The target was a lytic transglycosylase from Eikenella, or possibly one domain of it. Enzymes of this family cut the glycan strands of the bacterial cell wall.

Target sequence: MKRPLPLLAALFLLTACQKDAAMPTATSSPTPPKTNEEILAAAEEHLAAYRYFDAAAWAYELKQRGVALPPRLQAVLDEERYNPAAPICTGSIYHLQPQQLARVQSLAEHGDRAAAHRLWQYYTFSAPNRDTAEGQAAADYWVKQAGEPE

The site ran from a helical patch around target His46, Asp54, Trp58 and Glu61, across the loop from Tyr82 to Cys89, to a second helical patch including Tyr94, Trp120, Phe125 and Asp140. A 92-residue minibinder lay against it, mainly through its second and third helices.

Starting binder sequence: MKDIDELIEKIKSLIEKNPDNPIVKQYLENLLFILEAVPKRSGSSKKSIRKAEFMAKDNMERFEEFAEMMGGDTKEIFEAFEEVFEFIEDLV

The two are predicted to dock like this:
Amino acid sequence: MKRPLPLLAALFLLTACQKDAAMPTATSSPTPPKTNEEILAAAEEHLAAYRYFDAAAWAYELKQRGVALPPRLQAVLDEERYNPAAPICTGSIYHLQPQQLARVQSLAEHGDRAAAHRLWQYYTFSAPNRDTAEGQAAADYWVKQAGEPE
Amino acid sequence: MKDIDELIEKIKSLIEKNPDNPIVKQYLENLLFILEAVPKRSGSSKKSIRKAEFMAKDNMERFEEFAEMMGGDTKEIFEAFEEVFEFIEDLV
């Protein structure tokens, strides 16, 4: 099985990301592999931000390591049907499955600004929304709801 | 890079170089979408350019996390992100 973190990739990330993202692991050489706890935390962080594709990708890595998934992450992995070997449609990281959309929309309607921003992403970037007047109008509505609370 | 058609062809070439990596393909296809969306509107609005800038940055950040997790040779892909950023910045 290939090691995922060669020194060249870590060095490249250090020079490119250190100024923009401030990623701590990018400043070390050699970069140690991420622990199961770090991968779990990343998956949970994405899930909390309604980034379901990313949450599923990190959860898939845990599954490949033989780590039992918390039920919420297992559900997201199943909903996304995440498979790194399968073709992926353009814009899929912004897509929301029907049950995810219903959930995120309900949260946004009740004042969750992060959910509103997530809906803005869905309507702005995912097909077919991004190519329709209806999608663009929804994006404009939700970016306004996601604005500053004051 | 100043010629959008050359940048598009470079990205398509990178997709062809990574046929067995659908995650790499996903992020490169998002770059193609950004490049194709920007010149599609004659006299593109600053709103449309800002959306493309957001998507390019968001995809680069997510790809960096994924590349760190999975490994592999990602140098040319980060170069493509940088070239797209420079192209978008020249439009603003």

All structures and binding outcomes here were predicted from modeled complexes, and none was measured. Each variant was made from the best design so far, called the template, and compared with it.

For methionine 70 to leucine with glutamate 82 to serine, predicted binding was steady, and the template was kept. On the binder's third helix, Met70 had only grazed target Glu61, and Leu70 grazed Glu61 and Pro33 in a shifted pose. Binder position 82, on the fourth helix, had no lasting contact with either side chain. Both positions appeared peripheral.

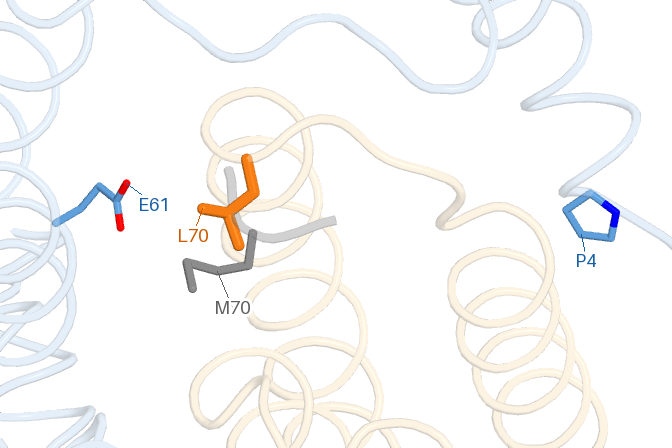
Methionine 70 to leucine near target Pro4 and Glu61, with the old side chain gray, the new one orange and target residues blue. Each close-up shows one of several predicted models, with close polar atoms joined by dashes; the discussion ignores those that don't recur across predictions.

Carrying glutamine 26 to lysine and phenylalanine 33 to glutamine, the binder formed a predicted interaction that about matched the template's, and neither mutation was retained. Both lay on the second helix. Gln26 had rested on target Ile88, whereas Lys26 lay against target Phe53. Position 33 exchanged packing on target Arg130 for a hydrogen bond to Thr90. The pose moved and binder Glu68 lost its salt bridge to target Lys34, so gains and losses may have canceled.

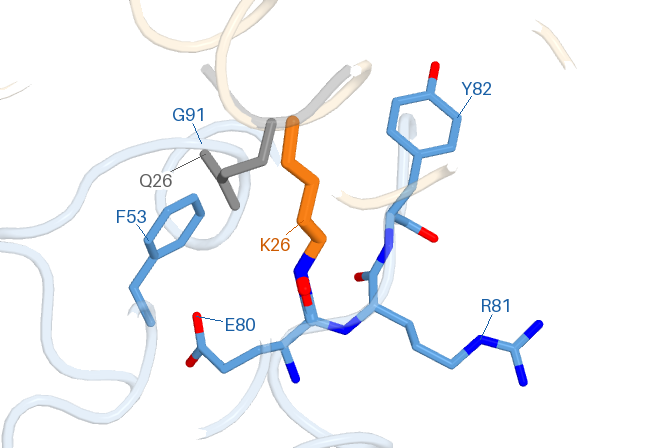
Glutamine 26 to lysine near target Phe53, Arg81 and Tyr82, with the old binder laid onto the new pose.

The variant with methionine 70 to lysine and glutamate 82 to glycine was predicted to bind about as tightly as the template, which stayed in place. Binder Lys70 turned a glancing contact with target Glu61 into a salt bridge, while Gly82 made no stable contact. A charge pair at the rim may be worth little because water competes for both partners.

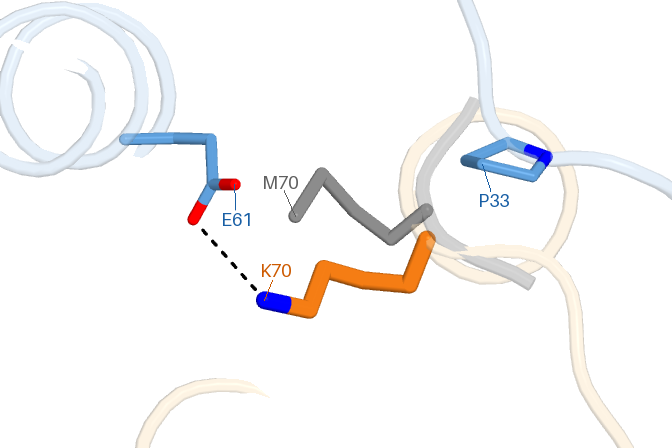
Methionine 70 to lysine near target Pro33 and Glu61, with the old binder laid onto the new pose.

With glutamate 29 to aspartate and phenylalanine 54 to tyrosine, computed affinity came out about even, leaving the template unchanged. The shorter Asp29 lost a faint contact with target Ile88. On the third helix, binder Phe54 had packed against target His117, Trp120 and Phe125, and Tyr54 kept Trp120 and Phe125. This aromatic patch seemed to tolerate the hydroxyl as long as the ring remained.

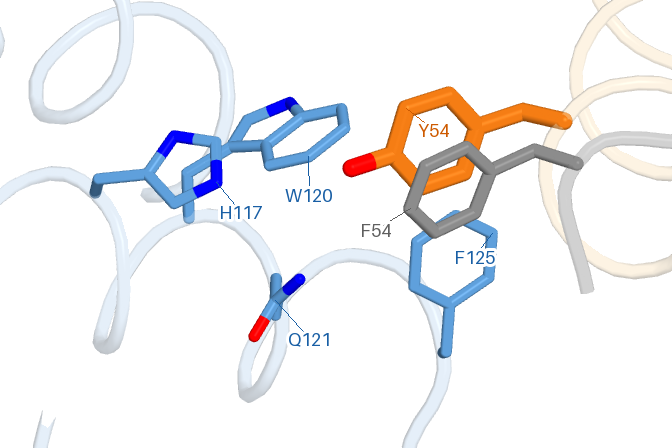
Phenylalanine 54 to tyrosine beside target His117, Trp120, Gln121 and Phe125.

Modeling lysine 51 to tyrosine with methionine 69 to phenylalanine suggested far poorer binding, and the variant was dropped. Near opposite ends of the third helix, binder Lys51 had lain against target Thr124, and Met69 against Trp58 and Glu61. The variant could not be placed reliably on the target. Either rigid ring might have fitted badly where a flexible chain had been, but there were no dependable contacts to show it.

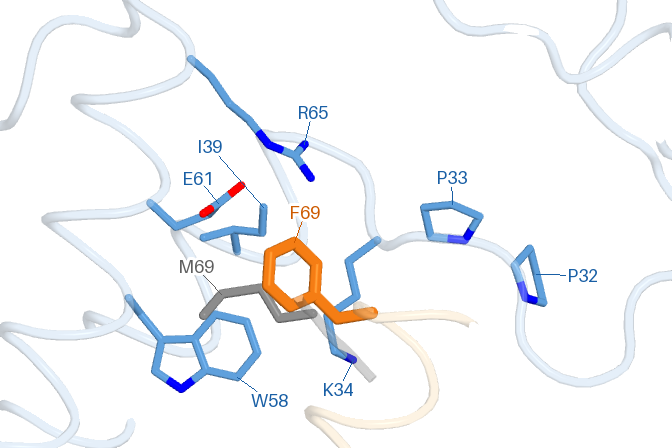
Methionine 69 to phenylalanine near target Lys34, Ile39, Trp58 and Glu61.

For glutamine 26 to lysine with lysine 51 to asparagine, predicted binding was higher, and this variant became the template. Binder Lys26 kept the contact with target Ile88, added Pro84, and hydrogen bonded to the backbone of Asn83 and Ala86. Exposed loop carbonyls are natural partners for a lysine amine. The compact Asn51 fitted against target Phe125 as well as Thr124. Lys26 had already appeared in a variant with no net gain, so the benefit may have come from Asn51 or from the combination in its shifted pose.

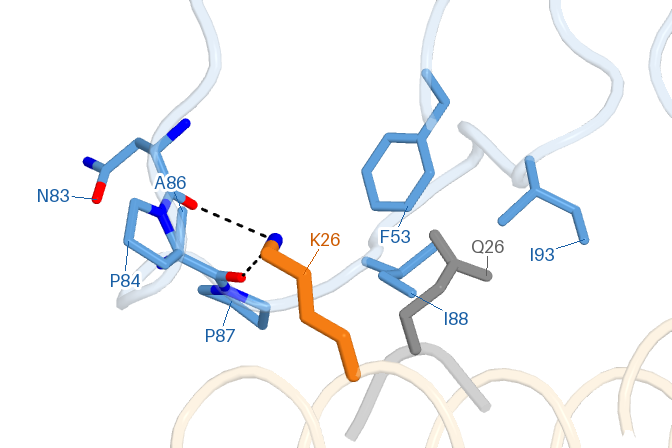
Glutamine 26 to lysine beside target Asn83, Pro84, Ala86 and Ile88.

Carrying arginine 41 to tyrosine and phenylalanine 54 to leucine, the binder formed a weaker predicted interaction than the template and was set aside. In a binder loop, Tyr41 removed a like-charge approach to target Arg130 but found no partner. Phe54 had touched target His117, Trp120, Gln121 and Phe125, whereas Leu54 reached only Trp120. Binder Asn59 also lost its hydrogen bond to target Tyr94. The reduced coverage of the aromatic patch probably outweighed any relief of repulsion.

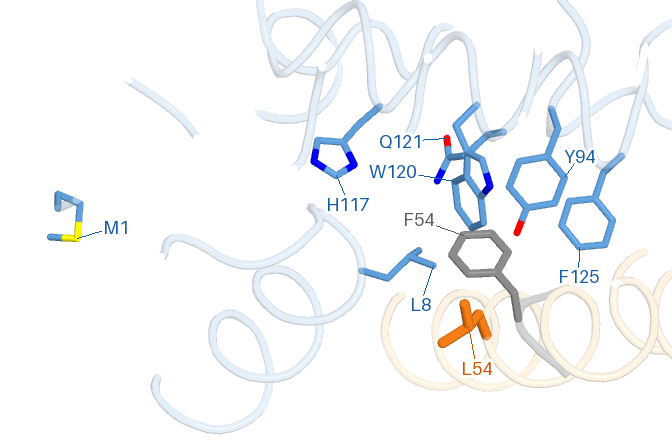
Phenylalanine 54 to leucine near target His117, Trp120, Gln121 and Phe125.

The variant with asparagine 51 to alanine and phenylalanine 66 to leucine was predicted to bind less tightly than the template and was not kept. Binder Asn51 had sat against target Thr124 and Phe125, but Ala51 only brushed Trp120 and Phe125. Position 66, on the third helix, traded a marginal contact with target Trp58 for one with Ala57. The pose shifted, and binder Lys26 lost its backbone hydrogen bonds. Alanine may have been too short to seat that end of the helix.

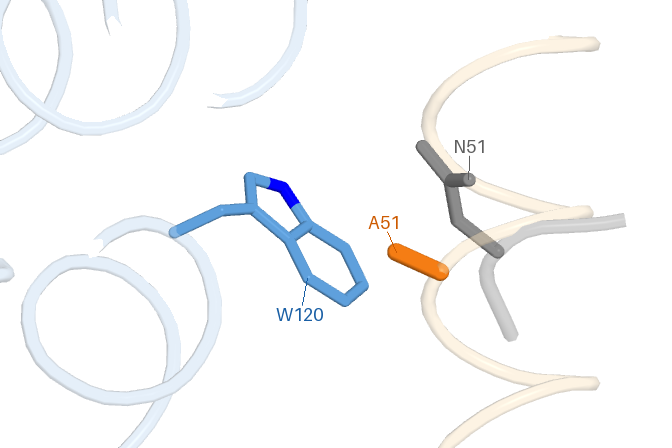
Asparagine 51 to alanine near target Trp120, with the old binder laid onto the new pose.

With phenylalanine 66 to tryptophan and methionine 69 to tyrosine, computed affinity came out ahead, and both mutations entered the template. Where Phe66 had only skimmed target Trp58, the larger Trp66 packed against Ala57, Trp58 and Glu61. Binder Tyr69 preserved the methionine's contacts with target Lys34, Ile39, Trp58 and Glu61, and added a hydrogen bond to Glu61. In the adjusted pose, binder Tyr27 bonded to target Asp54, while Lys26 gave up its backbone bonds. The rings plausibly covered the Trp58 patch better, though their separate shares were unknown.

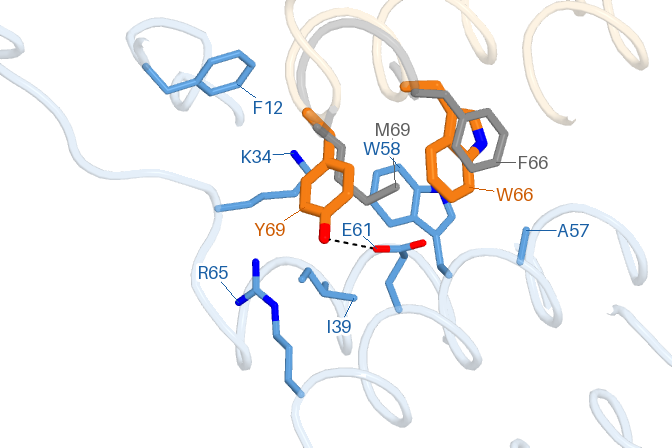
Phenylalanine 66 to tryptophan and methionine 69 to tyrosine beside target Ile39, Ala57, Trp58 and Glu61.

Modeling lysine 47 to glutamate with phenylalanine 54 to isoleucine suggested poorer binding, so the template stood. Binder Lys47, early in the third helix, had formed a salt bridge with target Asp140. Reversing its charge broke the pair and left only a slight contact with target Lys144. Ile54 met target Pro149 instead of His117 and Trp120, and the bond from binder Asn59 to target Tyr94 disappeared. Either the lost charge pair or the lost ring could have been responsible.

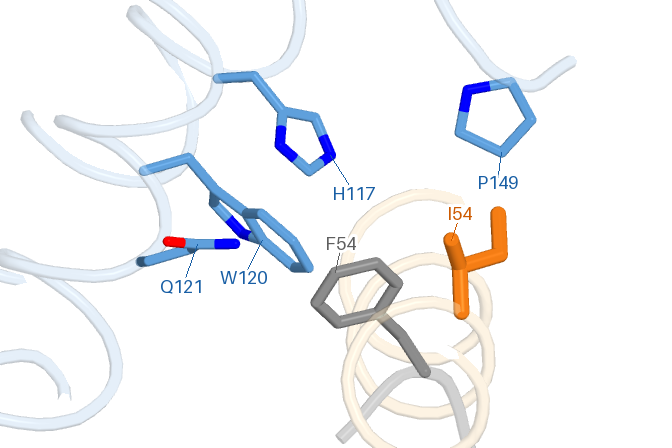
Phenylalanine 54 to isoleucine near target His117, Trp120, Gln121 and Pro149.

For tryptophan 66 to isoleucine with aspartate 73 to tyrosine, predicted binding was much lower, and both were discarded. Binder Trp66 had covered target Ala57, Trp58 and Glu61, while Asp73, in a loop, had no regular partner. No trustworthy complex emerged. Isoleucine is smaller and less suited to helices than tryptophan, which may have mattered, but an effect of Tyr73 could not be excluded.

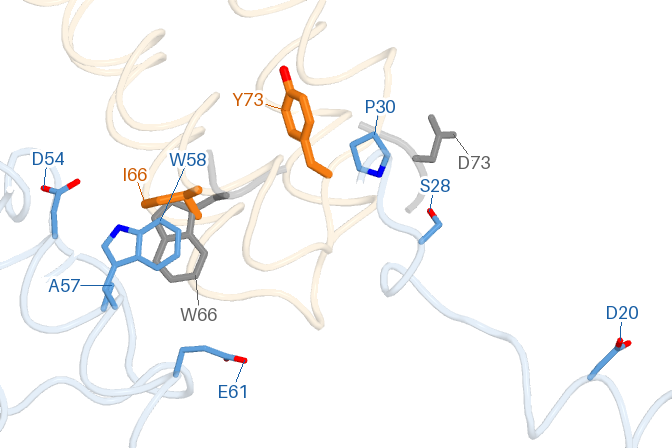
Tryptophan 66 to isoleucine and aspartate 73 to tyrosine, shown with target Asp54, Ala57, Trp58 and Glu61.

Carrying tryptophan 66 to glutamate and aspartate 73 to lysine, the binder formed a weaker predicted interaction than the template, which was retained. Neither new side chain held a contact, so the tryptophan's packing around target Trp58 was lost. The pose moved, and binder Tyr27 lost its bond to target Asp54. A carboxylate seemed a poor match for a nonpolar patch flanked by the target's acidic Asp54 and Glu61.

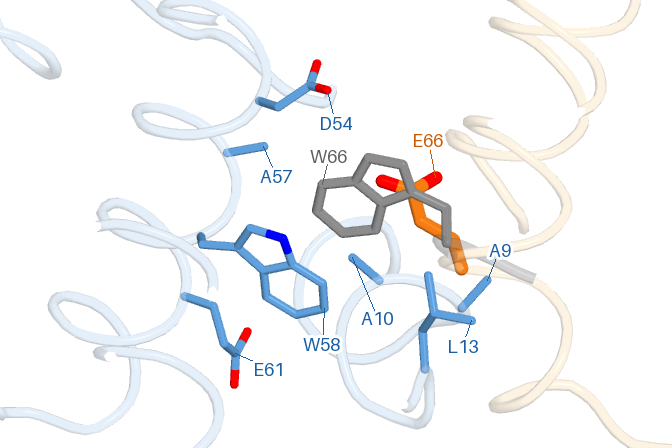
Tryptophan 66 to glutamate near target Asp54, Ala57, Trp58 and Glu61.

The variant with asparagine 51 to phenylalanine and tyrosine 69 to tryptophan was predicted to bind far less tightly than the template and was rejected. Binder Asn51 had nestled against target Trp120, Thr124 and Phe125, and Tyr69 had combined packing with a hydrogen bond to target Glu61. The variant had no reliable binding position. Crowding was a possible cause, since both replacements were larger.

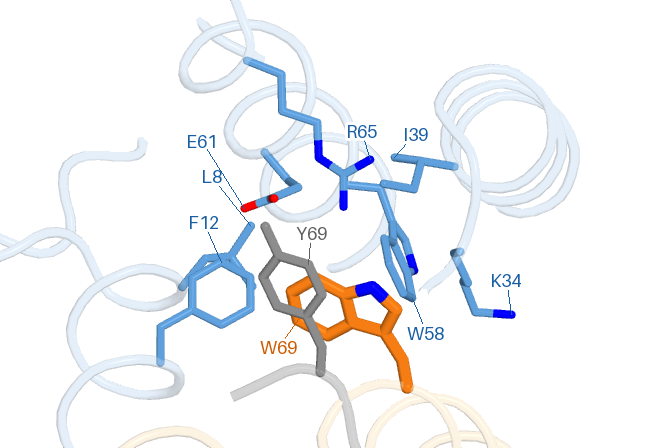
Tyrosine 69 to tryptophan near target Lys34, Ile39, Trp58 and Glu61.

With asparagine 51 to tryptophan and tyrosine 69 to valine, computed affinity came out far behind, and the template was unchanged. Again the placement was too uncertain to read contacts. Valine lacked the reach and hydroxyl that binder Tyr69 had offered target Glu61. Every aromatic tried at binder position 51 had now accompanied a large predicted loss, suggesting limited room beside target Thr124, although each came with a mutation at position 69.

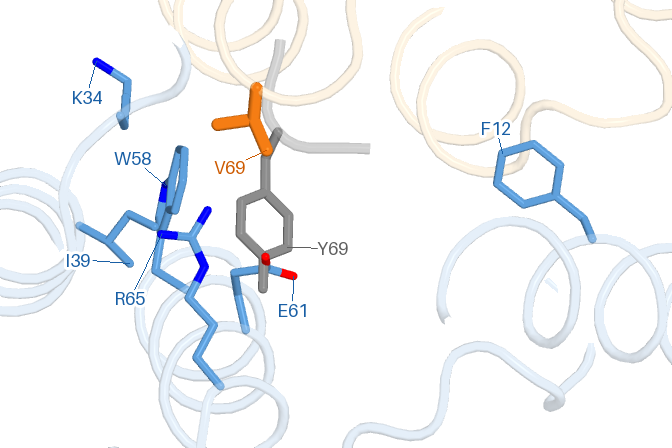
Tyrosine 69 to valine near target Ile39, Trp58, Glu61 and Arg65.

Modeling isoleucine 23 to leucine with asparagine 51 to glycine suggested much poorer binding, and neither was carried forward. On the second helix, Ile23 had lightly touched target Phe53, Ala57 and Tyr82, and Leu23 grazed only Tyr82. Gly51 lost target Thr124 and scarcely met Trp120 and Phe125, while binder Lys26 left target Ile93. These changes hardly explained so large a drop. Glycine may also have destabilized the third helix.

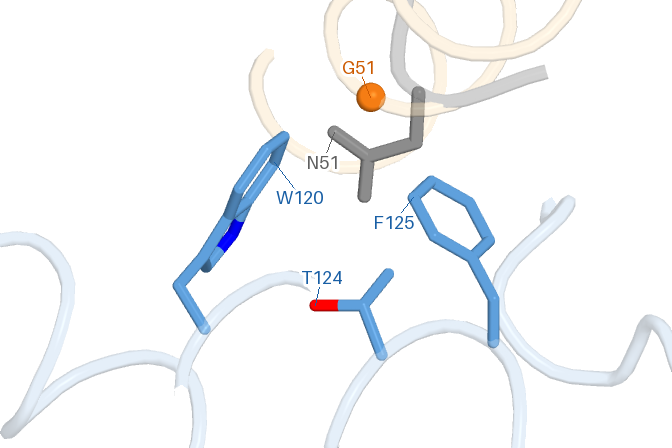
Asparagine 51 to glycine beside target Trp120, Thr124 and Phe125.

For asparagine 30 to phenylalanine with lysine 47 to arginine, predicted binding was higher, and the variant became the template. On the second helix, Asn30 had hydrogen bonded to target Ser92 and touched Ile93. Phe30 gave up that bond and spread across target Ile88, Cys89, Thr90 and Ile93, a largely nonpolar surface suited to a ring. Binder Arg47 preserved the salt bridge with target Asp140. The new packing was the likelier source of the gain, but the mutations were not separated and the binder adopted a different pose.

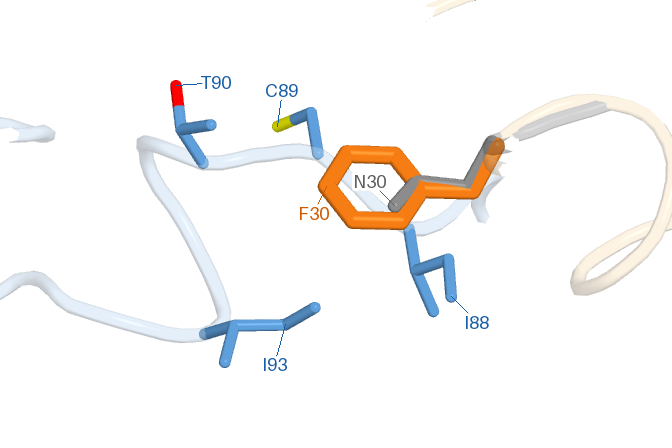
Asparagine 30 to phenylalanine beside target Ile88, Cys89, Thr90 and Ile93, with the old binder laid onto the new pose.

Carrying phenylalanine 54 to leucine and glutamate 65 to arginine, the binder formed a far weaker predicted interaction than the template, and the variant was dropped. Binder Phe54 had contacted target Tyr94, His117, Trp120, Gln121, Phe125 and Glu150, of which Leu54 kept only Trp120 and Phe125. On the same helix, Glu65 had hydrogen bonded to target His46 and Trp58. In a different pose, binder Arg65 instead paired with target Glu45 but came close to the like charge of target Arg51. The new salt bridge apparently could not offset these losses.

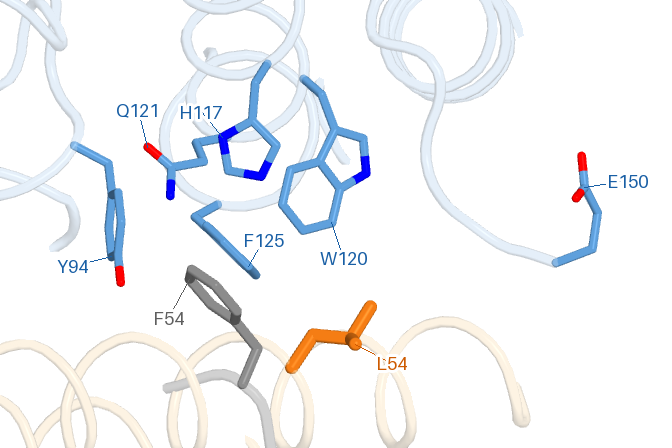
Phenylalanine 54 to leucine among target Tyr94, His117, Trp120, Gln121, Phe125 and Glu150.

The best design overall carried Lys26, Phe30, Arg47, Asn51, Trp66 and Tyr69. It was predicted to bind far better than the starting binder, with a confidently modeled interface.

Final binder sequence: MKDIDELIEKIKSLIEKNPDNPIVKKYLEFLLFILEAVPKRSGSSKRSIRNAEFMAKDNMERFEEWAEYMGGDTKEIFEAFEEVFEFIEDLV

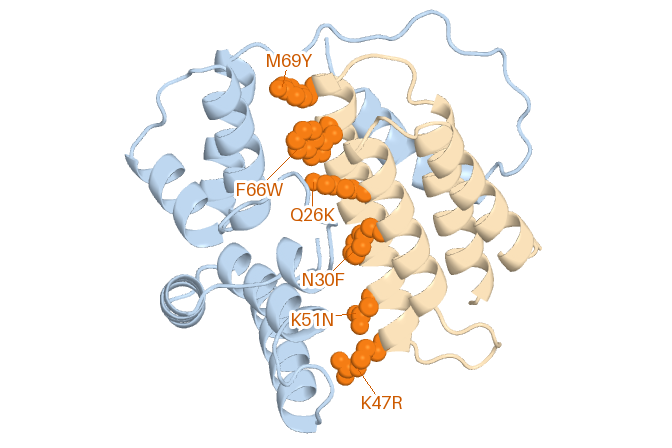
The whole final complex, with the target pale blue, the binder pale orange and the side chains that differ from the start as orange spheres.

With the caveat that mutations were always tested in pairs, the predictions favored aromatic side chains on three target surfaces. These were binder Phe54 against Trp120 and Phe125, where tyrosine was also tolerated, Phe30 against Ile88 to Ile93, and Trp66 and Tyr69 around Trp58. The Tyr69 hydroxyl also bonded to target Glu61 and Arg65.

Around these rings, the favored design placed a compact asparagine at 51, a positive charge at 47 for target Asp140, and Lys26 against the backbone of target Pro84 and Ala86. It kept binder Glu65 bonded to target His46 and Trp58, Asp58 and Asn59 bonded to target Tyr94, and Arg62 paired with target Asp54.

The predictions disfavored variants with aliphatic residues at binder position 54, smaller or acidic residues at 66, rings or very small residues at 51, replacements for Tyr69, or reversed charges at 47 and 65. Mutations at positions 70 and 82 offered no predicted gain.